Engineer: The target is regulatory protein RecX from an unclassified Ferrovum, possibly just one domain of it: MADISLRQKAISYLSRREHSRRELFKKLSPLAVSPDEIHQLLDTLEQEGLQSDLRTAEAIVRARQGKHGALRIKQDLLMHGIPDEIIQQVLVDVKDDELSQAKAVWAKRFQSLPSNAAERAKQGRYLQNRGFSMAIIQSLLRGDD

The starting minibinder is: SELEDFIDLLLDMLIDEKFEEAYLFFTDIEHAYEKGGMSRKTAYAELRKALEAFREQSPKMEYNYNMKISQLDEIAAAQ

In silico complex, binder last:
Amino acid sequence: MADISLRQKAISYLSRREHSRRELFKKLSPLAVSPDEIHQLLDTLEQEGLQSDLRTAEAIVRARQGKHGALRIKQDLLMHGIPDEIIQQVLVDVKDDELSQAKAVWAKRFQSLPSNAAERAKQGRYLQNRGFSMAIIQSLLRGDD
Amino acid sequence: SELEDFIDLLLDMLIDEKFEEAYLFFTDIEHAYEKGGMSRKTAYAELRKALEAFREQSPKMEYNYNMKISQLDEIAAAQ
Repeated sequence: MADISLRQKAISYLSRREHSRRELFKKLSPLAVSPDEIHQLLDTLEQEGLQSDLRTAEAIVRARQGKHGALRIKQDLLMHGIPDEIIQQVLVDVKDDELSQAKAVWAKRFQSLPSNAAERAKQGRYLQNRGFSMAIIQSLLRGDD
Repeated sequence: SELEDFIDLLLDMLIDEKFEEAYLFFTDIEHAYEKGGMSRKTAYAELRKALEAFREQSPKMEYNYNMKISQLDEIAAAQ
């Protein structure tokens, strides 16, 4: 038997950062006797306010703002096992701010809008690699207000 | 920074390959470094150790992990 209870291990994970329910389930599975034990613990932790999928999603969004567009942020949320309903909820504000965020990211790397096709492709690829949608990239590189 | 950019590209690779376990592990290191006060030197060591461990677990990804280890070593050597 481990020296640390399943609950103590879960609290240790949560003390380091927010975790989704699915994330904790996976991390606790090697330590638990059964899946029911984990589910019961996770219900308790959620009831106590120690675990929240919504807070986890919000923390992920905050960590990616200023770096990434909505497409990459959605992938981060999926990798963390955030339920689709919550993903849709938190992405609303991300998409509303996406052009502003893209402009900020662009300005850290580039000094002027593209003057030829090669430069446009370069700047577009840079933003695409950071997860900004093609519509946002096209709007930015055209110089739209 | 070069190290933050490296971590970002590493996470992007793990997303593309759908390596959830590795992605989540490296996200723990990312958080500790960016928010938790982990030193740059410690972050290099923790990243390298983790890359080697996941390389051992994932023979089909050996080339990808070797390339990331090489990139990490270059960043560390720049000092």

Analyst: All structures and binding effects here are computed rather than measured, so they may be mistaken.

Engineer: What does L14N+I15M+L24F do?

Analyst: This mutant is predicted to bind far worse than the start. Binder Ile15 normally rests against target Arg72, Gln75 and Met79, and binder Leu24 against target Glu23 and His80, while binder Leu14 only grazes target Met79. The mutant has no reliable docking position. Reshaping those nonpolar side chains may spoil the fit, but no single edit can be blamed.

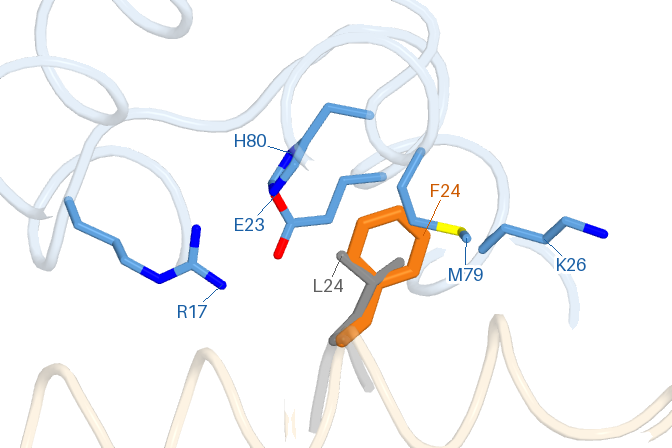
L24F near target Glu23 and His80, with the old side chain gray, the new one orange and target residues blue. Dashes in these pictures mark polar contacts in a single prediction; the text follows the consensus of the predictions, so the two can differ.

Engineer: And D8E+I15F?

Analyst: Predicted binding is much worse, with no dependable pose. In the starting design, binder Asp8 hydrogen-bonds to target His68 and forms a salt bridge with target Arg72. Glutamate keeps the charge but reaches farther, and phenylalanine may be too bulky for the space that binder Ile15 fills.

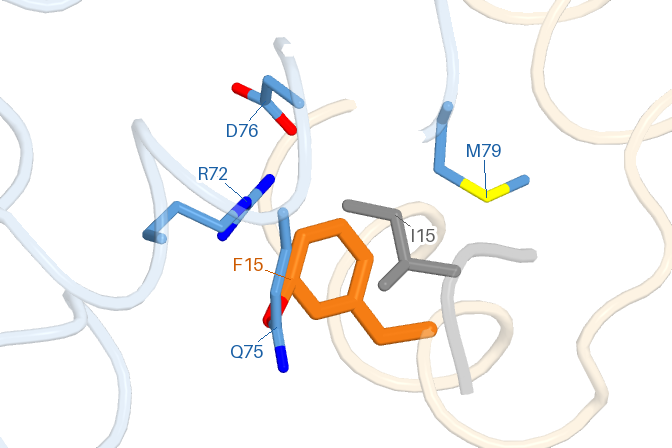
I15F beside target Arg72, Gln75 and Met79.

Engineer: How does E20M+Y23F fare?

Analyst: It is predicted to bind far worse, and its placement is uncertain. Binder Glu20 pairs with target Arg22 and Lys26, which uncharged methionine cannot do. Binder Tyr23 lies against target Asp76, Met79 and His80 and hydrogen-bonds to that aspartate. Phenylalanine keeps the ring but lacks the hydroxyl, so either polar loss could matter.

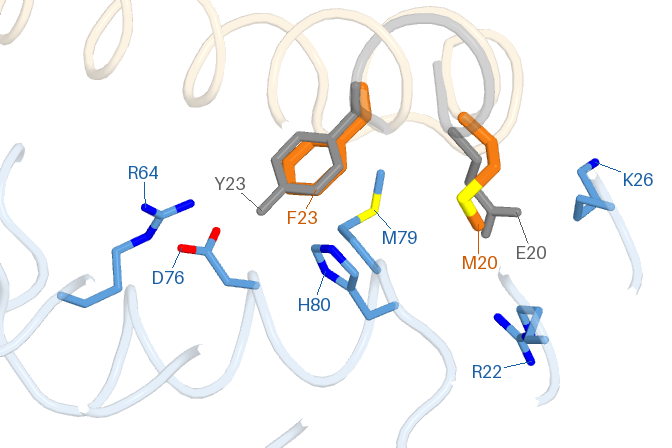
E20M and Y23F with target Arg22, Lys26, Asp76 and His80.

Engineer: What about D8E+E30K?

Analyst: This one is predicted to bind worse. Binder Glu8 keeps the hydrogen bond to target His68 but loses the salt bridge to target Arg72. Binder Glu30 paired with target Arg64, whereas Lys30 puts a positive charge near target Lys67. Binder Glu34 also loses its bridge to that lysine. Binder Tyr23 gains a hydrogen bond to target Arg64, apparently too little to offset the poorer charge match.

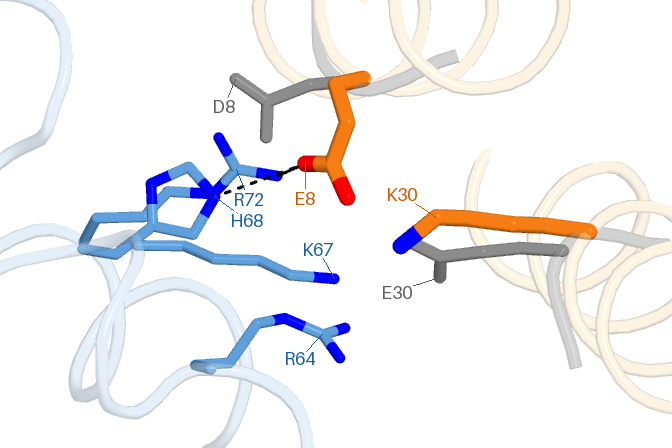
D8E and E30K with target Arg64, Lys67, His68 and Arg72.

Engineer: What happens with D12T+F19W+Y23M?

Analyst: The mutant is predicted to bind much worse and finds no convincing pose. Binder Asp12 only brushes target Arg72, as the binder's loop residue Phe19 does target Met79. Losing the ring and hydroxyl of binder Tyr23 is therefore the likeliest cause, though it is not tested alone.

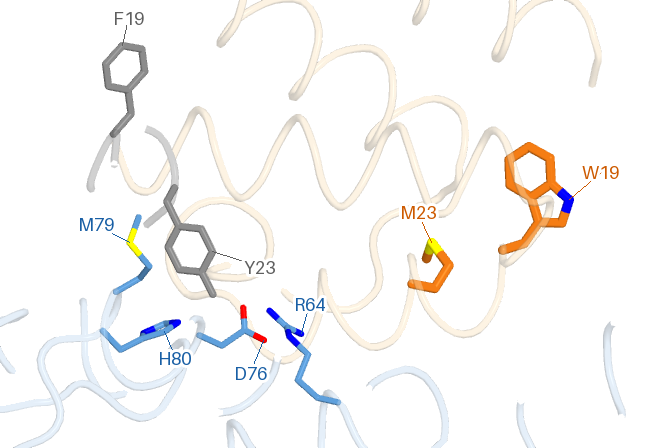
Y23M and F19W laid onto the starting pose, near target Asp76, Met79 and His80.

Engineer: And D8E+I15K?

Analyst: Far worse binding is predicted, without a trustworthy pose. Lysine replaces the compact binder Ile15 with a positive charge next to target Arg72, which could repel it. D8E still allowed a pose when paired with E30K, so suspicion leans toward I15K.

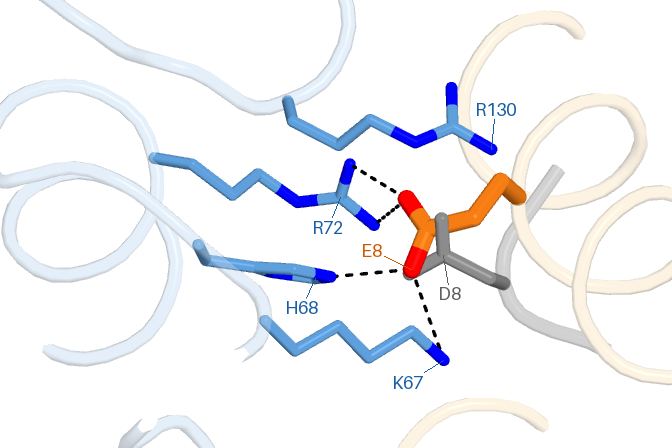
D8E with target Lys67, His68 and Arg72.

Engineer: How about D8N+L24A?

Analyst: That pair is predicted to bind far worse, leaving the new contacts unresolved. Asparagine at binder position 8 lacks the charge for a salt bridge with target Arg72. Alanine is probably too short to cover target Glu23 and His80 as binder Leu24 does.

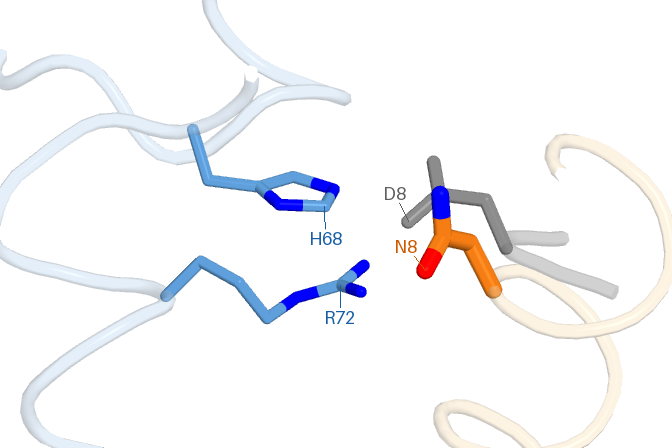
D8N beside target His68 and Arg72.

Engineer: What comes of D8T+D12W+Y23K?

Analyst: Binding is predicted to be much worse, and no clear arrangement emerges. The binder loses Asp8 and Asp12, its acids near target Arg72. Binder Lys23 might in principle pair with target Asp76, but it lacks the flat ring that tyrosine lays on target Met79 and His80.

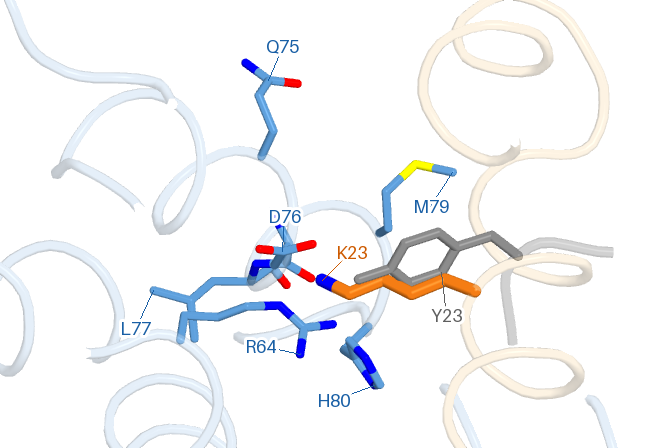
Y23K laid onto the starting pose, near target Asp76, Met79 and His80.

Engineer: And F19W+L24Q?

Analyst: It is predicted to bind far worse, with no settled pose. Tryptophan adds bulk to the binder's loop near target Met79, and glutamine makes binder position 24 polar where leucine sat against target His80. Either could upset the fit.

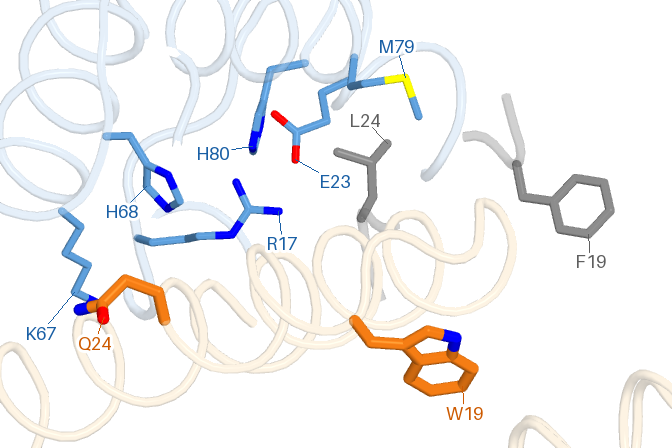
L24Q and F19W laid onto the starting pose, near target Glu23, Met79 and His80.

Engineer: What does D12N+Y23Q+L24I give?

Analyst: A mutant predicted to bind much worse, whose docking is unreliable. It drops an acid near target Arg72 and the ring of binder Tyr23. Isoleucine keeps binder position 24 nonpolar, but it branches closer to the backbone and may meet target His80 differently.

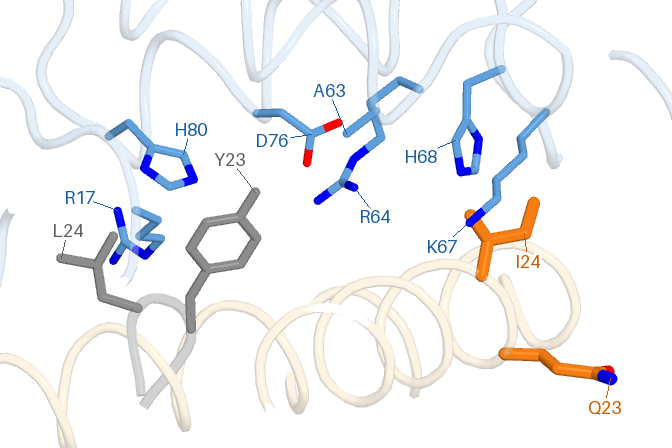
Y23Q and L24I laid onto the starting pose, near target Asp76 and His80.

Engineer: How does D8E+L14F+Y23E compare?

Analyst: Far worse in predicted binding, again without a credible pose. Beyond lengthening binder Asp8 and enlarging binder Leu14, it replaces the tyrosine that bonds to target Asp76 with another acid. Repulsion there is plausible, a reminder that this largely basic surface has acidic spots.

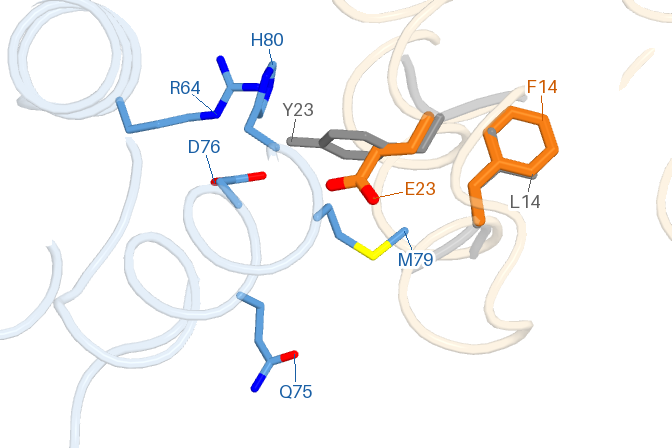
Y23E and L14F laid onto the starting pose, near target Asp76, Met79 and His80.

Engineer: And I15V+Y23F+L24F?

Analyst: This mutant is predicted to bind far worse and cannot be placed with confidence. Binder position 15 has less to offer target Met79, position 23 loses its hydroxyl for target Asp76, and position 24 grows beside target His80. Staying hydrophobic is apparently not enough.

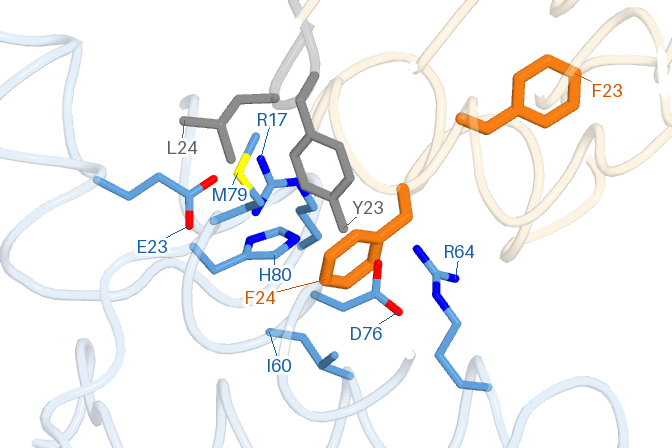
L24F and Y23F laid onto the starting pose, near target Glu23, Asp76 and His80.

Engineer: What about D8T+E20W+D28Q?

Analyst: Much worse binding is predicted, with the pose in doubt. Every edit removes a binder acid from a basic partner: Asp8 from target Arg72, Glu20 from target Arg22 and Lys26, and Asp28 from target Arg17 and Lys27. That probably costs too much attraction at once.

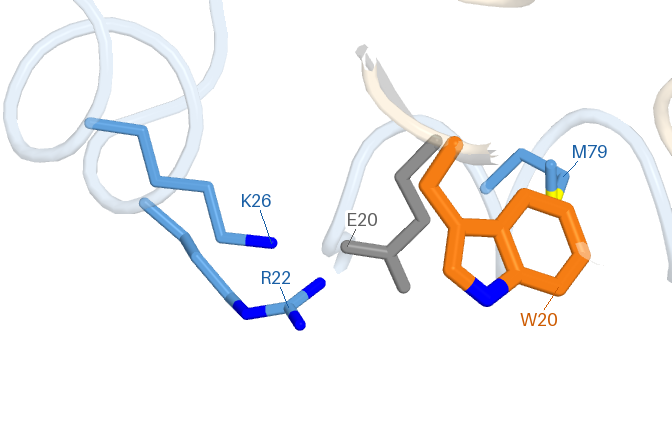
E20W laid onto the starting pose, near target Arg22 and Lys26.

Engineer: What does T27A+E34A do?

Analyst: It is predicted to bind far worse. Binder Thr27 presses against target His80, which Ala27 hardly reaches, and binder Ala34 has no lasting contact where glutamate paired with target Lys67. The binder shifts, and its Ile15 comes off target Arg72, suggesting that local losses can spread across the interface.

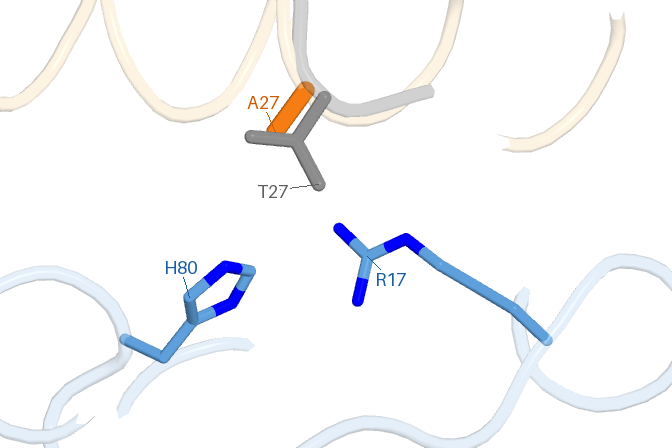
T27A with target Arg17 and His80.

Engineer: And I15E+E20Y+D28S?

Analyst: The prediction is for much worse binding and no firm pose. The binder gives up the salt bridges of Glu20 and Asp28, and its Ile15 becomes charged. An acid there might suit target Arg72, but probably not the nonpolar Met79 nearby.

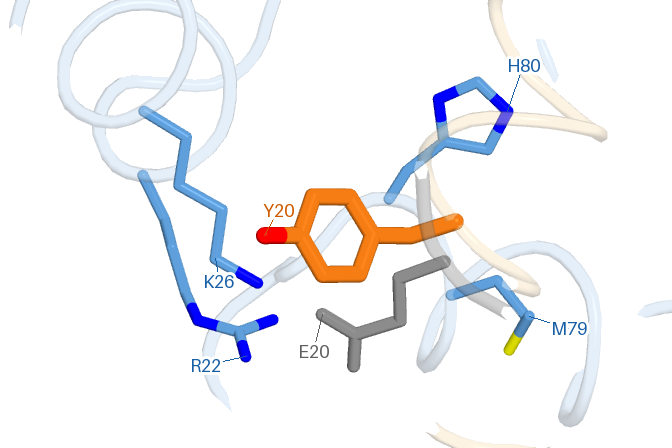
E20Y laid onto the starting pose, near target Arg22 and Lys26.

Engineer: How does T27V+E30L fare?

Analyst: It is predicted to bind better and becomes the current lead. Binder Val27 stays against target His80, with threonine's shape but a methyl in place of the hydroxyl. Binder Leu30 gives up the bridge to target Arg64 and makes no stable contact. Target Lys67 switches from binder Glu34 to binder Asp8. A more nonpolar fit on the histidine may help, but the edits are not separated.

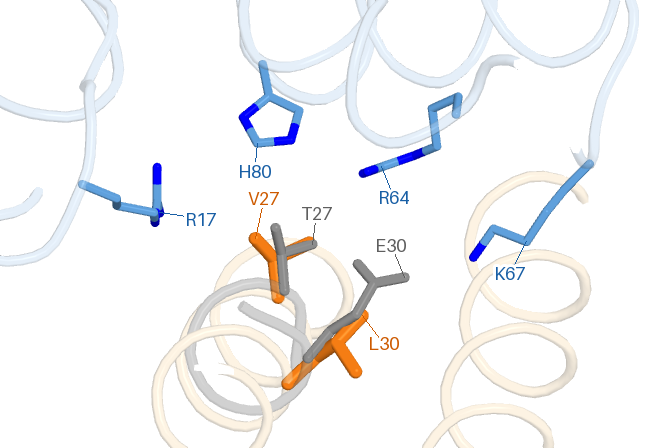
T27V and E30L with target Arg64, Lys67 and His80.

Engineer: What happens on adding F19Q+E21D+G36E?

Analyst: Predicted binding is better than the current lead's, so these edits carry forward too. Binder Glu21 and Gly36 had no consistent partners. Now Asp21, on the binder's second helix, pairs with target Lys26, and its loop residue Glu36 with target Arg16. Binder Gln19 skims target Met79 as phenylalanine did. The new salt bridges plausibly outweigh the loss of the one between binder Asp8 and target Lys67.

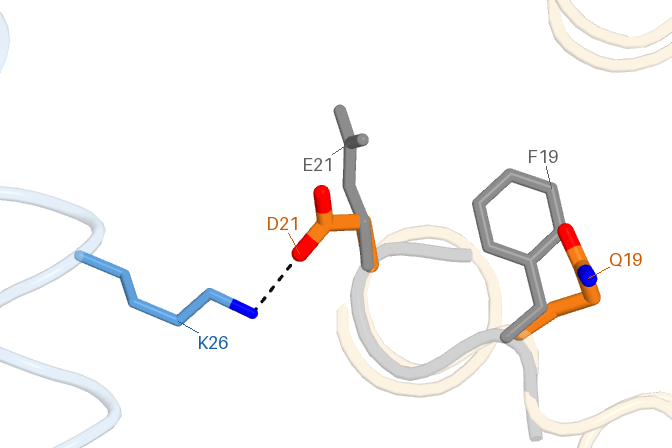
F19Q and E21D with target Lys26.

Engineer: And L11I+L14D on that lead?

Analyst: The mutant is predicted to bind far worse, with no reliable pose, so the lead stands. Binder Leu11 and Leu14 make only glancing contact with target Arg72 and Met79 respectively, which does not explain so large a drop. They may instead support the binder's own helix packing, which aspartate could disrupt.

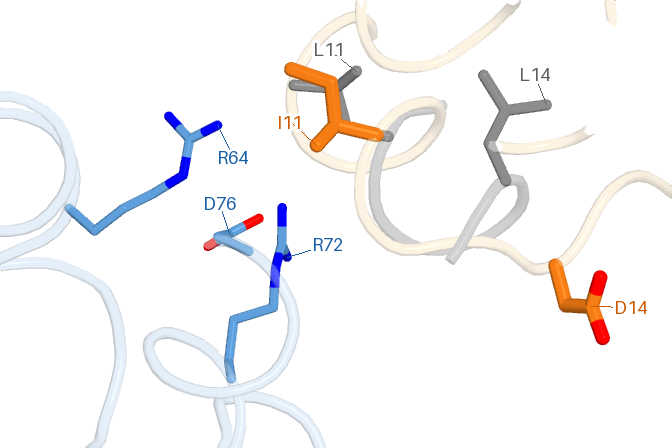
L11I and L14D laid onto the lead's pose, near target Arg64, Arg72 and Asp76.

Engineer: What about D12E+L30E?

Analyst: This is predicted to bind better and takes over as the current lead. Binder Glu30 returns, restoring the salt bridge to target Arg64. Binder Asp12 pairs with target Arg72 in the previous lead, whereas Glu12 only brushes that arginine and target Asn129. Binder Glu20 also settles against target Lys26. The restored bridge is a likely contributor, which hints that Val27 drove the earlier gain, though neither is isolated.

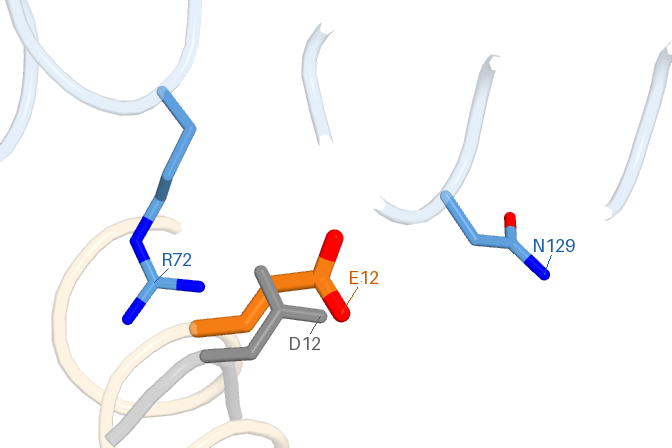
D12E with target Arg72 and Asn129.

Engineer: Which design is best overall?

Analyst: That one, carrying D12E+F19Q+E21D+T27V+G36E relative to the start. It is predicted to bind far better than the starting design, with a confidently modelled interface: SELEDFIDLLLEMLIDEKQEDAYLFFVDIEHAYEKEGMSRKTAYAELRKALEAFREQSPKMEYNYNMKISQLDEIAAAQ

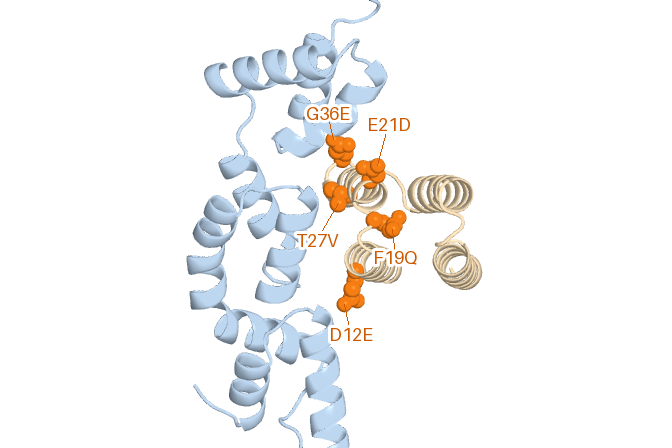
The final complex, with the target pale blue, the binder pale orange and side chains that differ from the start as orange spheres.

Engineer: So what does this target want from a binder?

Analyst: The predictions favor a closely fitted nonpolar center surrounded by acids. In the center, binder Ile15 lies on target Arg72, Gln75 and Met79. Binder Tyr23, Leu24 and Val27 gather around target His80, with the tyrosine also bonding to target Asp76. Binder His31 rests on target Arg17 and hydrogen-bonds to the backbone of target Arg16.

Around them, binder acids meet target bases: Asp8 and Glu34 with Lys67, Glu20 with Arg22 and Lys26, Asp21 with Lys26, Asp28 with Arg17 and Lys27, Glu30 with Arg64, and Glu36 with Arg16.

The predictions disfavor stripping several of these acids, placing lysine near the target's bases, or shrinking position 27 to alanine. Every mutant that alters binder Leu14, Ile15, Tyr23 or Leu24 is predicted to bind far worse, though always alongside other edits. The favored approach is to keep those side chains and add acids at the rim, where a basic target residue is within reach.